# A nanobody against an OmpR/PhoB-type domain from Orrella marina

The target, an OmpR/PhoB-type domain-containing protein from Orrella marina: MRRRLGGTTTGESIPRLERRKLCGTQSEVMLTTTEALVLAALARAGGRQLRTEQIIQAIGKDPESYQKHSLEAAMTRLRKKIQDACADDLALQSVRGEGYRLSASVQIITG

The starting nanobody: QVQLVESGGGLVQPGRSLRLSCAASGYISKYSEMAWYRQAPGKQRELVASINYYGSTNYADSVKGRFTISRDNGKNTVYLQMNSLKPEDTAVYYCNVGYGLYWGQGTQVTVSS

Modelled complex:
């Protein structure tokens, strides 16, 4: 079993998002604008959960016209980037029939 | 390129009101979430209020009932009506679009006797 240990100090154990940069315990990864918008919206949402139409709104698109497959592709890419940066500390989870949620908190860094 | 231009800050006495405006220009989706943040000296920048294209809003507990965020989607402009101002509302107020992606330069609000 291989362990990637980022430096852990008090107050720095949770994933952080600054603009499009996701900083996890394993590494940092750059997100596309769409991916960053999704992650930030979920992190701010009550229960860290949003319905699919709310996610489409958060990325600045019209839920009535935006293609479902485009969202699914973006979510697949975001899920992989979260795994790469955060490993088991954060996961993007599908909520059957409802939308998506985050398994843990993400701190949004605003400067 | 995105440009956010804030206006409406100033010095006011406690209990008074101010209205902030922020016009967004450049390549930005009109469906994007818009928000006001503030930063007092020595403190971290904090969310004050946010509003999405469809009118759904969120407010910090410290301003709820006193501040109102609104937007004009036709002008891509967001407003913050600040009533019953208190000294603790003193800060630089920043317009934000896209959950921290785009920021204005800030406008100073000072509430002091």
């Amino acid at each position: 079993m291989r362990r990637r240990l980022g430096g852990t100090t008090t107050g720095e154990s949770i994933p952080r998002l600054e603009r499009r940069k996701l900083c996890g315990t394993q590494s940092e990864v750059m997100l596309t604008t769409t991916e960053a918008l999704v992650l930030a919206a979920l992190a701010r949402a009550g229960g860290r959960q949003l319905r699919t139409e709310q996610i489409i709104q958060a990325i600045g698109k019209d839920p009535e016209s935006y293609q479902k497959h485009s969202l699914e592709a973006a979510m697949t890419r975001l899920r992989k980037k979260i795994q790469d940066a955060c490993a088991d500390d954060l996961a993007l989870q599908s909520v059957r029939g409802e939308g998506y949620r985050l398994s843990a908190s993400v701190q949004i860094i605003t400067g | 390129q995105v440009q956010l231009v804030e206006s409406g800050g100033g010095l006011v006495q406690p209990g008074r009101s101010l209205r902030l405006s922020c016009a967004a220009s450049g390549y930005i989706s009109k469906y994007s979430e818009m928000a006001w943040y503030r930063q007092a000296p020595g403190k971290q920048r904090e969310l004050v209020a946010s509003i999405n294209y469809y009118g759904s809003t969120n407010y910090a507990d410290s301003v709820k009932g006193r501040f109102t965020i609104s937007r004009d989607n036709g002008k891509n402009t967001v407003y913050l009506q600040m009533n019953s101002l208190k000294p603790e509302d003193t800060a630089v107020y920043y317009c934000n679009v896209g959950y921290g992606l785009y920021w204005g330069q800030g406008t100073q609000v000072t509430v002091s006797s």

Residues are numbered sequentially along each chain, not by an antibody scheme. Every structure and outcome here came from computation, and none was measured at the bench.

The site on the target included a helical face carrying L37, A40, A41 and R44, another helical stretch around Q57, and a loop from G60 to P63. Target R19, R20, I108 and T110 lay in other loops. The binder began with CDR1 at the G60 loop, CDR2 beside Q57 and CDR3 across the helical face. Binder E33 formed a salt bridge with target R44, while framework residues met R44 and T110. Each variant was built on the running best and compared with it.

## The CDR loops around the site

The first variant carried Y31->H in CDR1, where the tyrosine lay against target G60, K61 and D62. For binding to the target, the mutation was predicted to be harmful. The binder could no longer be placed reliably, so its new contacts were unknown. Histidine's smaller ring may have covered too little of the loop.

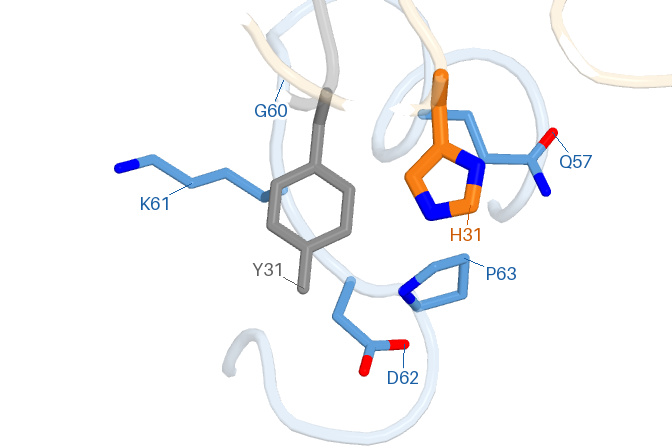
Binder Y31->H beside target Q57 and G60 to P63, with the old side chain gray, the new one orange and target residues blue. Dashes in these pictures mark polar contacts in a single prediction; a bond that most other predictions lack is treated as absent in the text.

G98->R changed a CDR3 glycine that only grazed target L37. It seemed to leave predicted affinity lower, and no trustworthy arrangement of the complex emerged. A long, charged side chain may have been hard to fit beside a leucine, particularly with the target's positive R44 nearby.

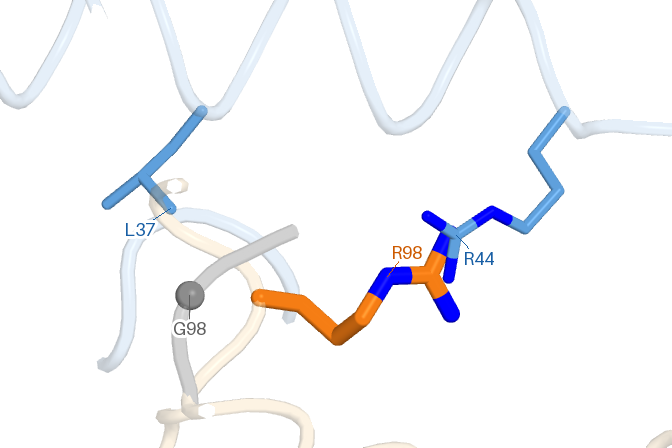
G98->R overlaid on the earlier design's pose, near target L37 and R44.

Y31->Q and Y54->L came together, replacing the tyrosine on the target's G60 loop and a CDR2 tyrosine resting on target Q57. In this variant, the binder's modelled hold was weaker. Its position was uncertain, and although both mutations removed a broad ring, neither could be blamed individually.

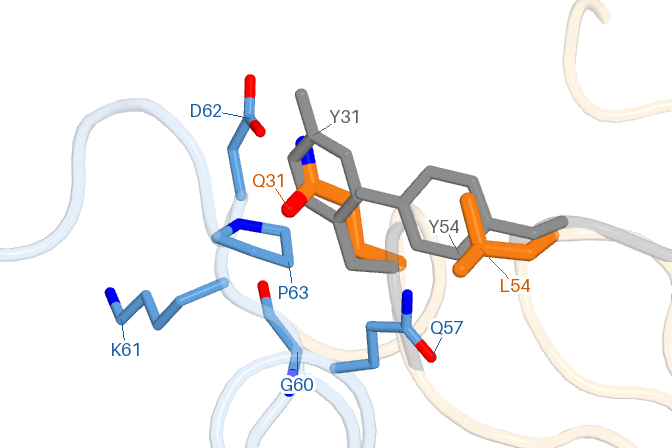
Y31->Q and Y54->L overlaid on the earlier pose, with target Q57 and G60 to P63.

Another variant paired Y31->L, at the same loop, with L101->T. Binder L101 in CDR3 had touched target R19, R20 and L37, and its backbone hydrogen-bonded to R19. The binder was now expected to bind less readily, and no dependable pose was found. Threonine offers less nonpolar surface than leucine, but the change at position 31 could equally have been responsible.

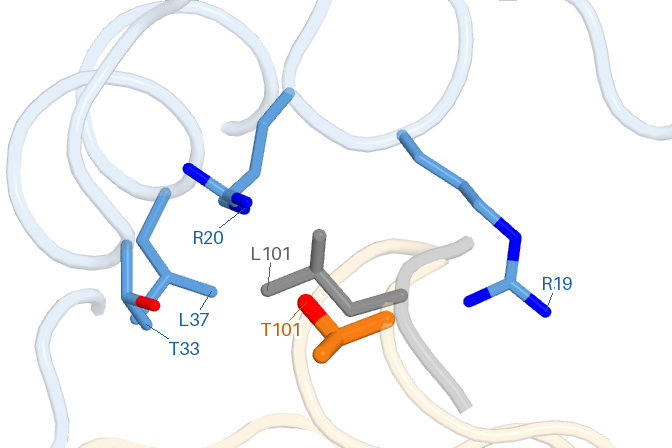
L101->T overlaid on the earlier pose, among target R19, R20, T33 and L37.

## CDR1 and the target's G60 loop

S32->L replaced a CDR1 serine that brushed target G60, while Y54->N removed the ring lying on target Q57. For binding, the pair was predicted to be beneficial, and it became the running best. Binder L32 settled against target L37 and G60, N54 had no consistent partner, and L101 lost contact with target R20. Leucine plausibly filled a nonpolar gap that serine left open, though the credit belonged to the pair.

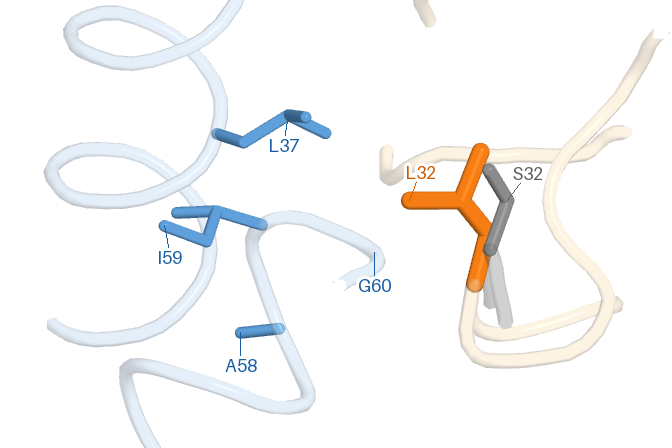
S32->L with target L37, A58, I59 and G60.

Y31->K put a lysine in place of the ring spanning target G60, K61 and D62. It appeared to leave computed affinity about where it was, and was not kept. K31 retained only the G60 contact. Binder L32 traded target G60 for I59, and S29 no longer nestled against G60. Lysine's long chain and a general attraction to target D62 may have offset the missing ring, although no salt bridge appeared.

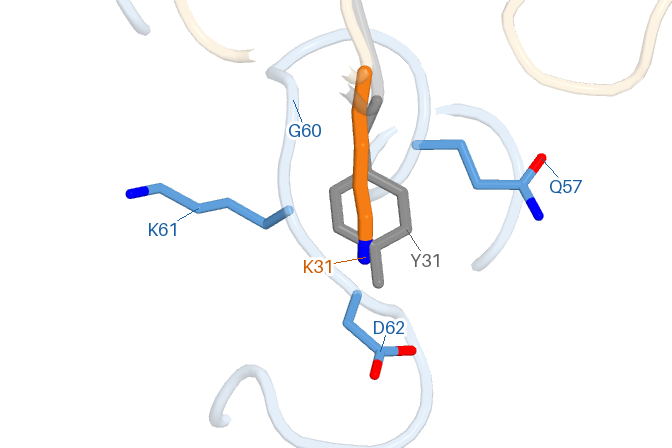
Y31->K beside target Q57, G60, K61 and D62.

Y31->D replaced the same loop-covering tyrosine with aspartate. In this variant, the predicted hold was much weaker, and the binder found no well-defined position. Aspartate is short and would bring a negative charge near target D62, which could explain why it fared so differently from lysine.

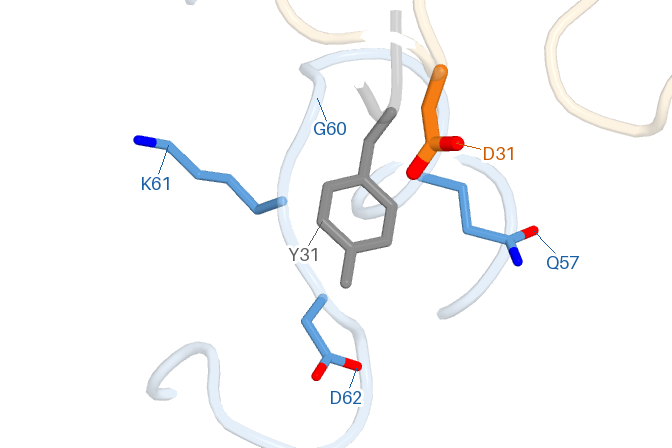
Y31->D beside target Q57, G60, K61 and D62.

## CDR3 and the helical face

G100->W put a tryptophan where a CDR3 glycine had scarcely reached target R19. The binder was now predicted to bind more readily, and this variant became the running best. W100 lay against target R19, A36 and L37. Binder Y99 gained contact with L37, while L101 gave up its packing against R19. The broad indole probably buried nonpolar surface that glycine had left uncovered.

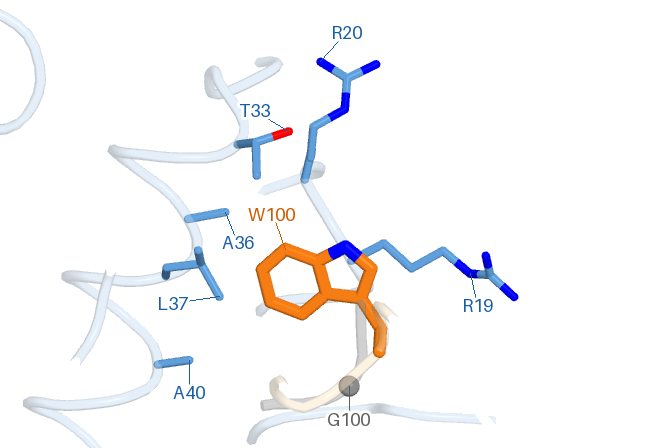
G100->W among target R19, R20, T33, A36, L37 and A40.

Y99->S shortened the neighboring residue, whose ring covered target L37, A40, A41 and R44. For binding, the mutation was predicted to be very harmful, and the complex could not be modelled with confidence. Alanines leave a shallow hollow on a helix, which a small, polar serine was presumably unable to fill.

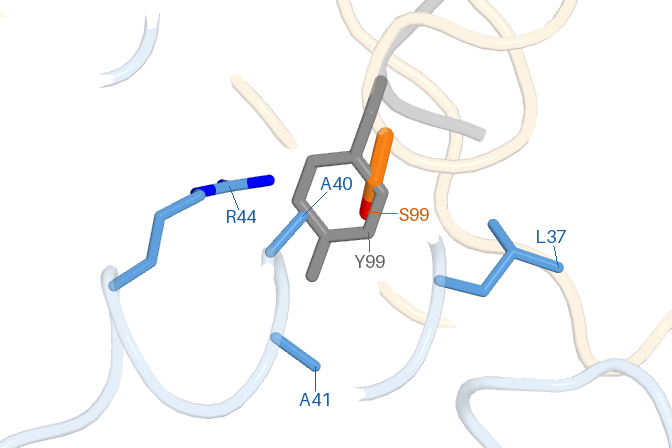
Y99->S facing target L37, A40, A41 and R44.

N58->W and Y99->L changed a CDR2 asparagine at the fringe of target R44 and the same helix-covering tyrosine. Together they seemed to leave computed affinity far lower. W58 still only skimmed R44, L99 kept target L37 and A40 but lost A41 and R44, and binder Y37 lost its hydrogen bond to R44. Leucine may have been too short for this surface, though the added tryptophan could also have disturbed it.

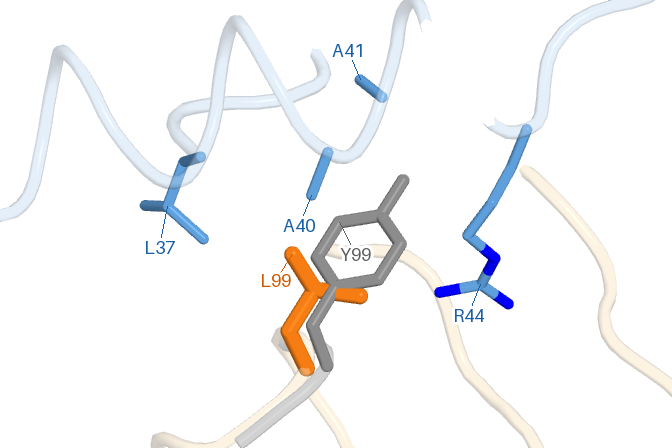
Y99->L facing target L37, A40, A41 and R44.

## The surfaces around target G60 and L37

S29->L replaced a CDR1 serine that sat against target G60 and hydrogen-bonded to its backbone. In this variant, the modelled hold was far weaker. L29 made only glancing contact with G60, and the hydrogen bond was gone. Glycine leaves its backbone accessible, which probably suited a small hydroxyl better than a bulky hydrocarbon.

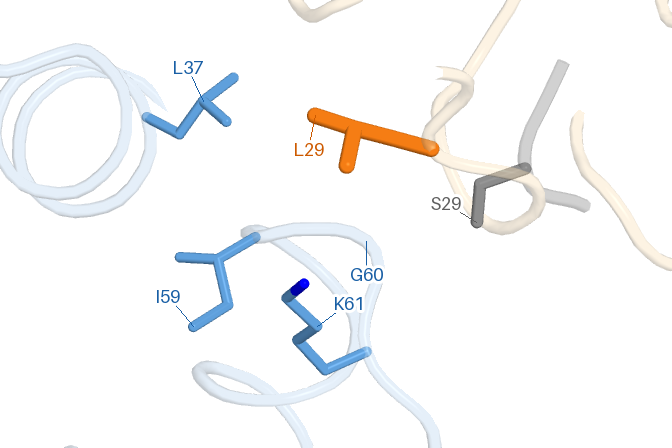
S29->L near target L37, I59, G60 and K61.

S29->R altered that serine again, together with N54->T at a residue lightly touching target Q54 and Q57. The binder was now expected to bind much less readily. R29 stayed against target G60 but hydrogen-bonded to the backbone of I59 instead, and T54 made no lasting contact. The substitute bond did not rescue the pair, perhaps because serine's size and geometry mattered, although the threonine's share was unknown.

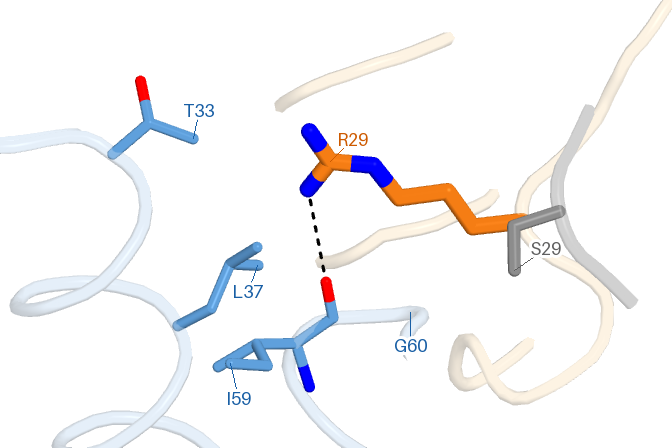
S29->R near target T33, L37, I59 and G60.

W100->L and L101->F moved the aromatic ring one place along CDR3. Binder W100 had covered target R19, A36 and L37, and L101 had touched L37. For binding, the combination was predicted to be severely harmful. L100 kept only R19, F101 met target T33 and L37, and binder Y99 exchanged target A41 for I108. A ring at 101 apparently could not replace the indole's coverage, though the mutations were not tested separately.

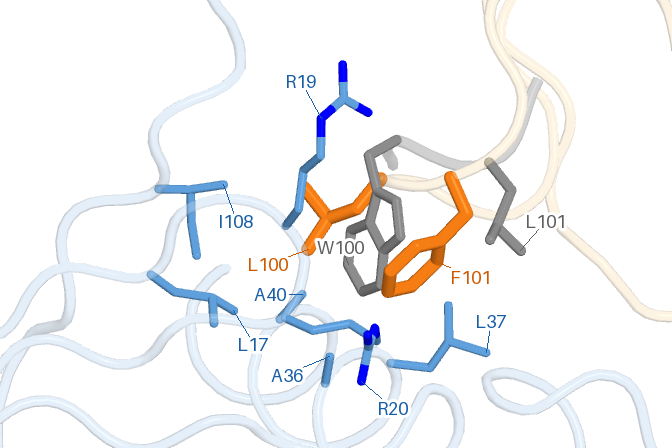
W100->L and L101->F with target L17, R19, R20, A36, L37, A40 and I108.

L32->N exchanged the CDR1 leucine, by then resting on target G60, for a polar residue of similar size. It appeared to leave predicted affinity much lower, with no reliable placement of the binder. This single mutation suggested that nonpolar character mattered here, and supported a role for leucine in the earlier gain with Y54->N.

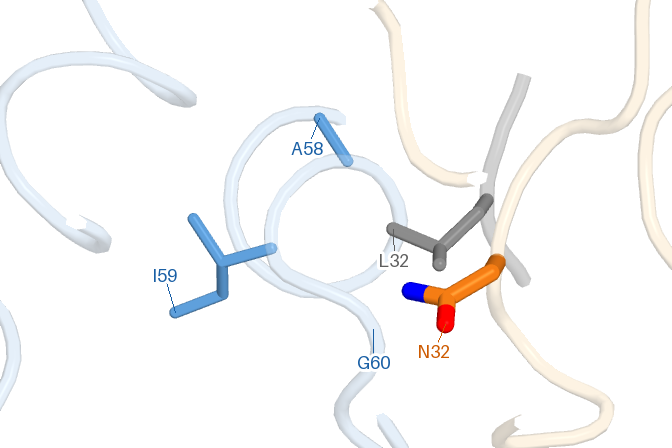
L32->N beside target A58, I59 and G60.

## The surfaces around target Q57 and R44

Y53->K changed a CDR2 tyrosine that made only faint contact with target Q57. In this variant, the computed hold was weaker. K53 was similarly marginal, and binder Y31 even gained a hydrogen bond to target D62. The contacts did not explain the loss.

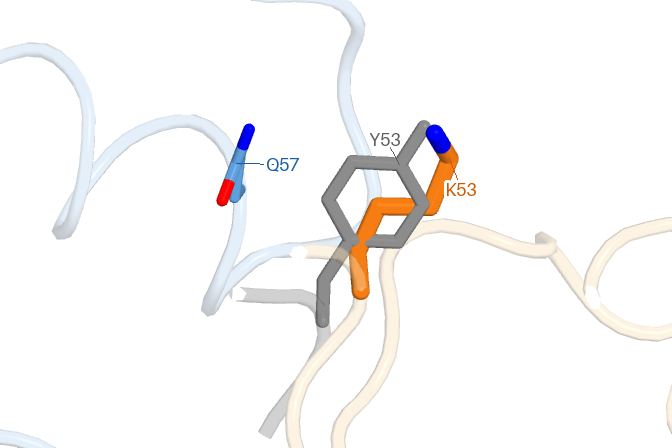
Y53->K beside target Q57.

Y31->I replaced a ring that, in the running best, spanned target Q57, G60, K61, D62 and P63. The binder was now predicted to bind far less readily, and its pose was unresolved. Isoleucine branches close to the backbone and probably lacked the reach of either tyrosine or lysine, so being nonpolar was not enough.

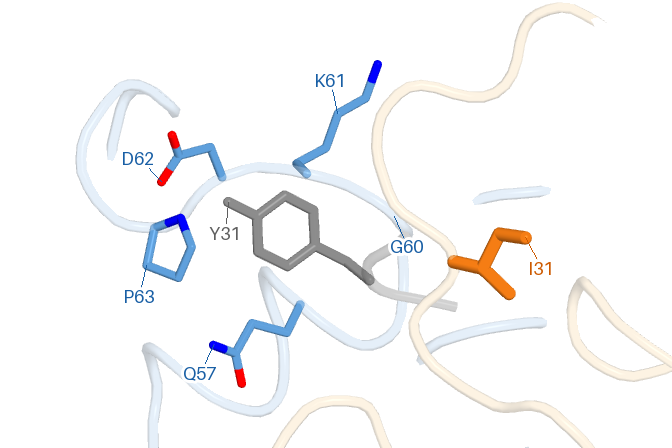
Y31->I overlaid on the earlier pose, with target Q57 and G60 to P63.

Y99->F removed just the hydroxyl from the ring covering target L37, A40, A41 and R44. For binding, the mutation was predicted to be highly beneficial, and it became the running best. F99 kept A40, A41 and R44 and exchanged L37 for target I108, while binder S50 came to rest against R44. Burying a hydroxyl without a partner is costly, so phenylalanine likely avoided that cost while keeping the coverage that serine and leucine lacked.

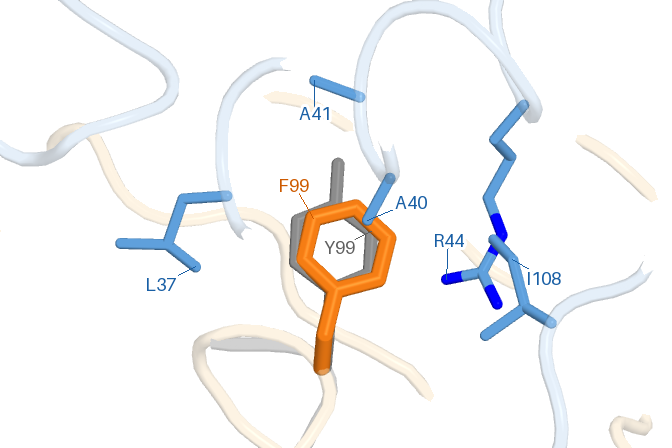
Y99->F among target L37, A40, A41, R44 and I108.

Y53->H shrank a ring that now lay against target Q57. It seemed to leave modelled affinity far lower. H53 hardly reached Q57, binder N54 lost its hydrogen bond to that glutamine, and binder L47 and S50 lost contact with target R44. Binder Y31 again gained a hydrogen bond to target D62. Taken with the lysine result, this hinted that Y53 helped position CDR2 as well as touching the target.

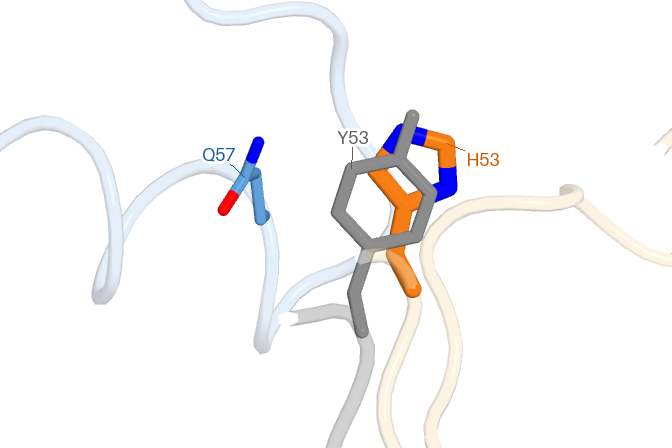
Y53->H beside target Q57.

## What the target wants from a binder

The best design overall was the Y99->F variant, which also carried S32->L, Y54->N and G100->W. Its interface was modelled with confidence, and it was predicted to bind far better than the starting nanobody.

Its sequence: QVQLVESGGGLVQPGRSLRLSCAASGYISKYLEMAWYRQAPGKQRELVASINYNGSTNYADSVKGRFTISRDNGKNTVYLQMNSLKPEDTAVYYCNVGFWLYWGQGTQVTVSS

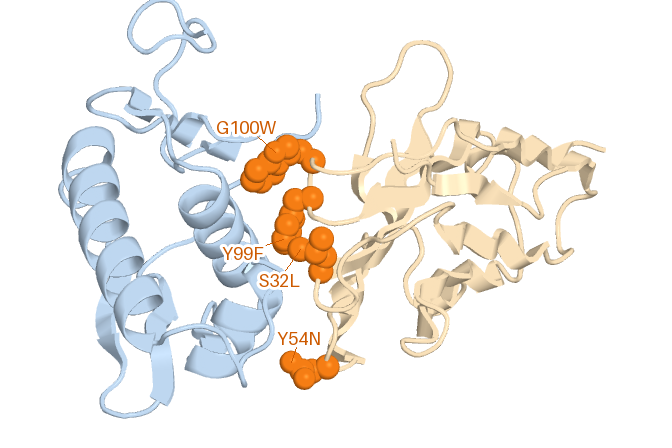
The whole final complex, with the target pale blue, the binder pale orange and side chains that differ from the start as orange spheres.

On the target's helical face, the predictions favored broad rings from CDR3: phenylalanine at binder position 99, over target A40, A41, R44 and I108, and tryptophan at 100, over R19, A36 and L37. Beside them, the small G98 and nonpolar L101 were retained.

At the target's G60 loop, they favored a small hydrogen-bonding serine at binder position 29, a nonpolar leucine at 32 and a far-reaching side chain at 31, where tyrosine and lysine did about equally well. At target Q57, they favored binder Y53, accompanied by N54, whose own contribution was never isolated.

Target R44 was surrounded by the binder's E33 salt bridge, hydrogen bonds from Y37 and N58, and contacts from L47 and S50, while binder Y37 and W103 met target T110. None of these binder residues was mutated alone, so their importance rested on the modelled structure.

The predictions argued against bulk at binder position 29, short or acidic residues at 31, a polar residue at 32, lysine or histidine at 53, and arginine at 98. On the helical face, they favored keeping both rings at 99 and 100, and leaving the hydroxyl off the one at 99.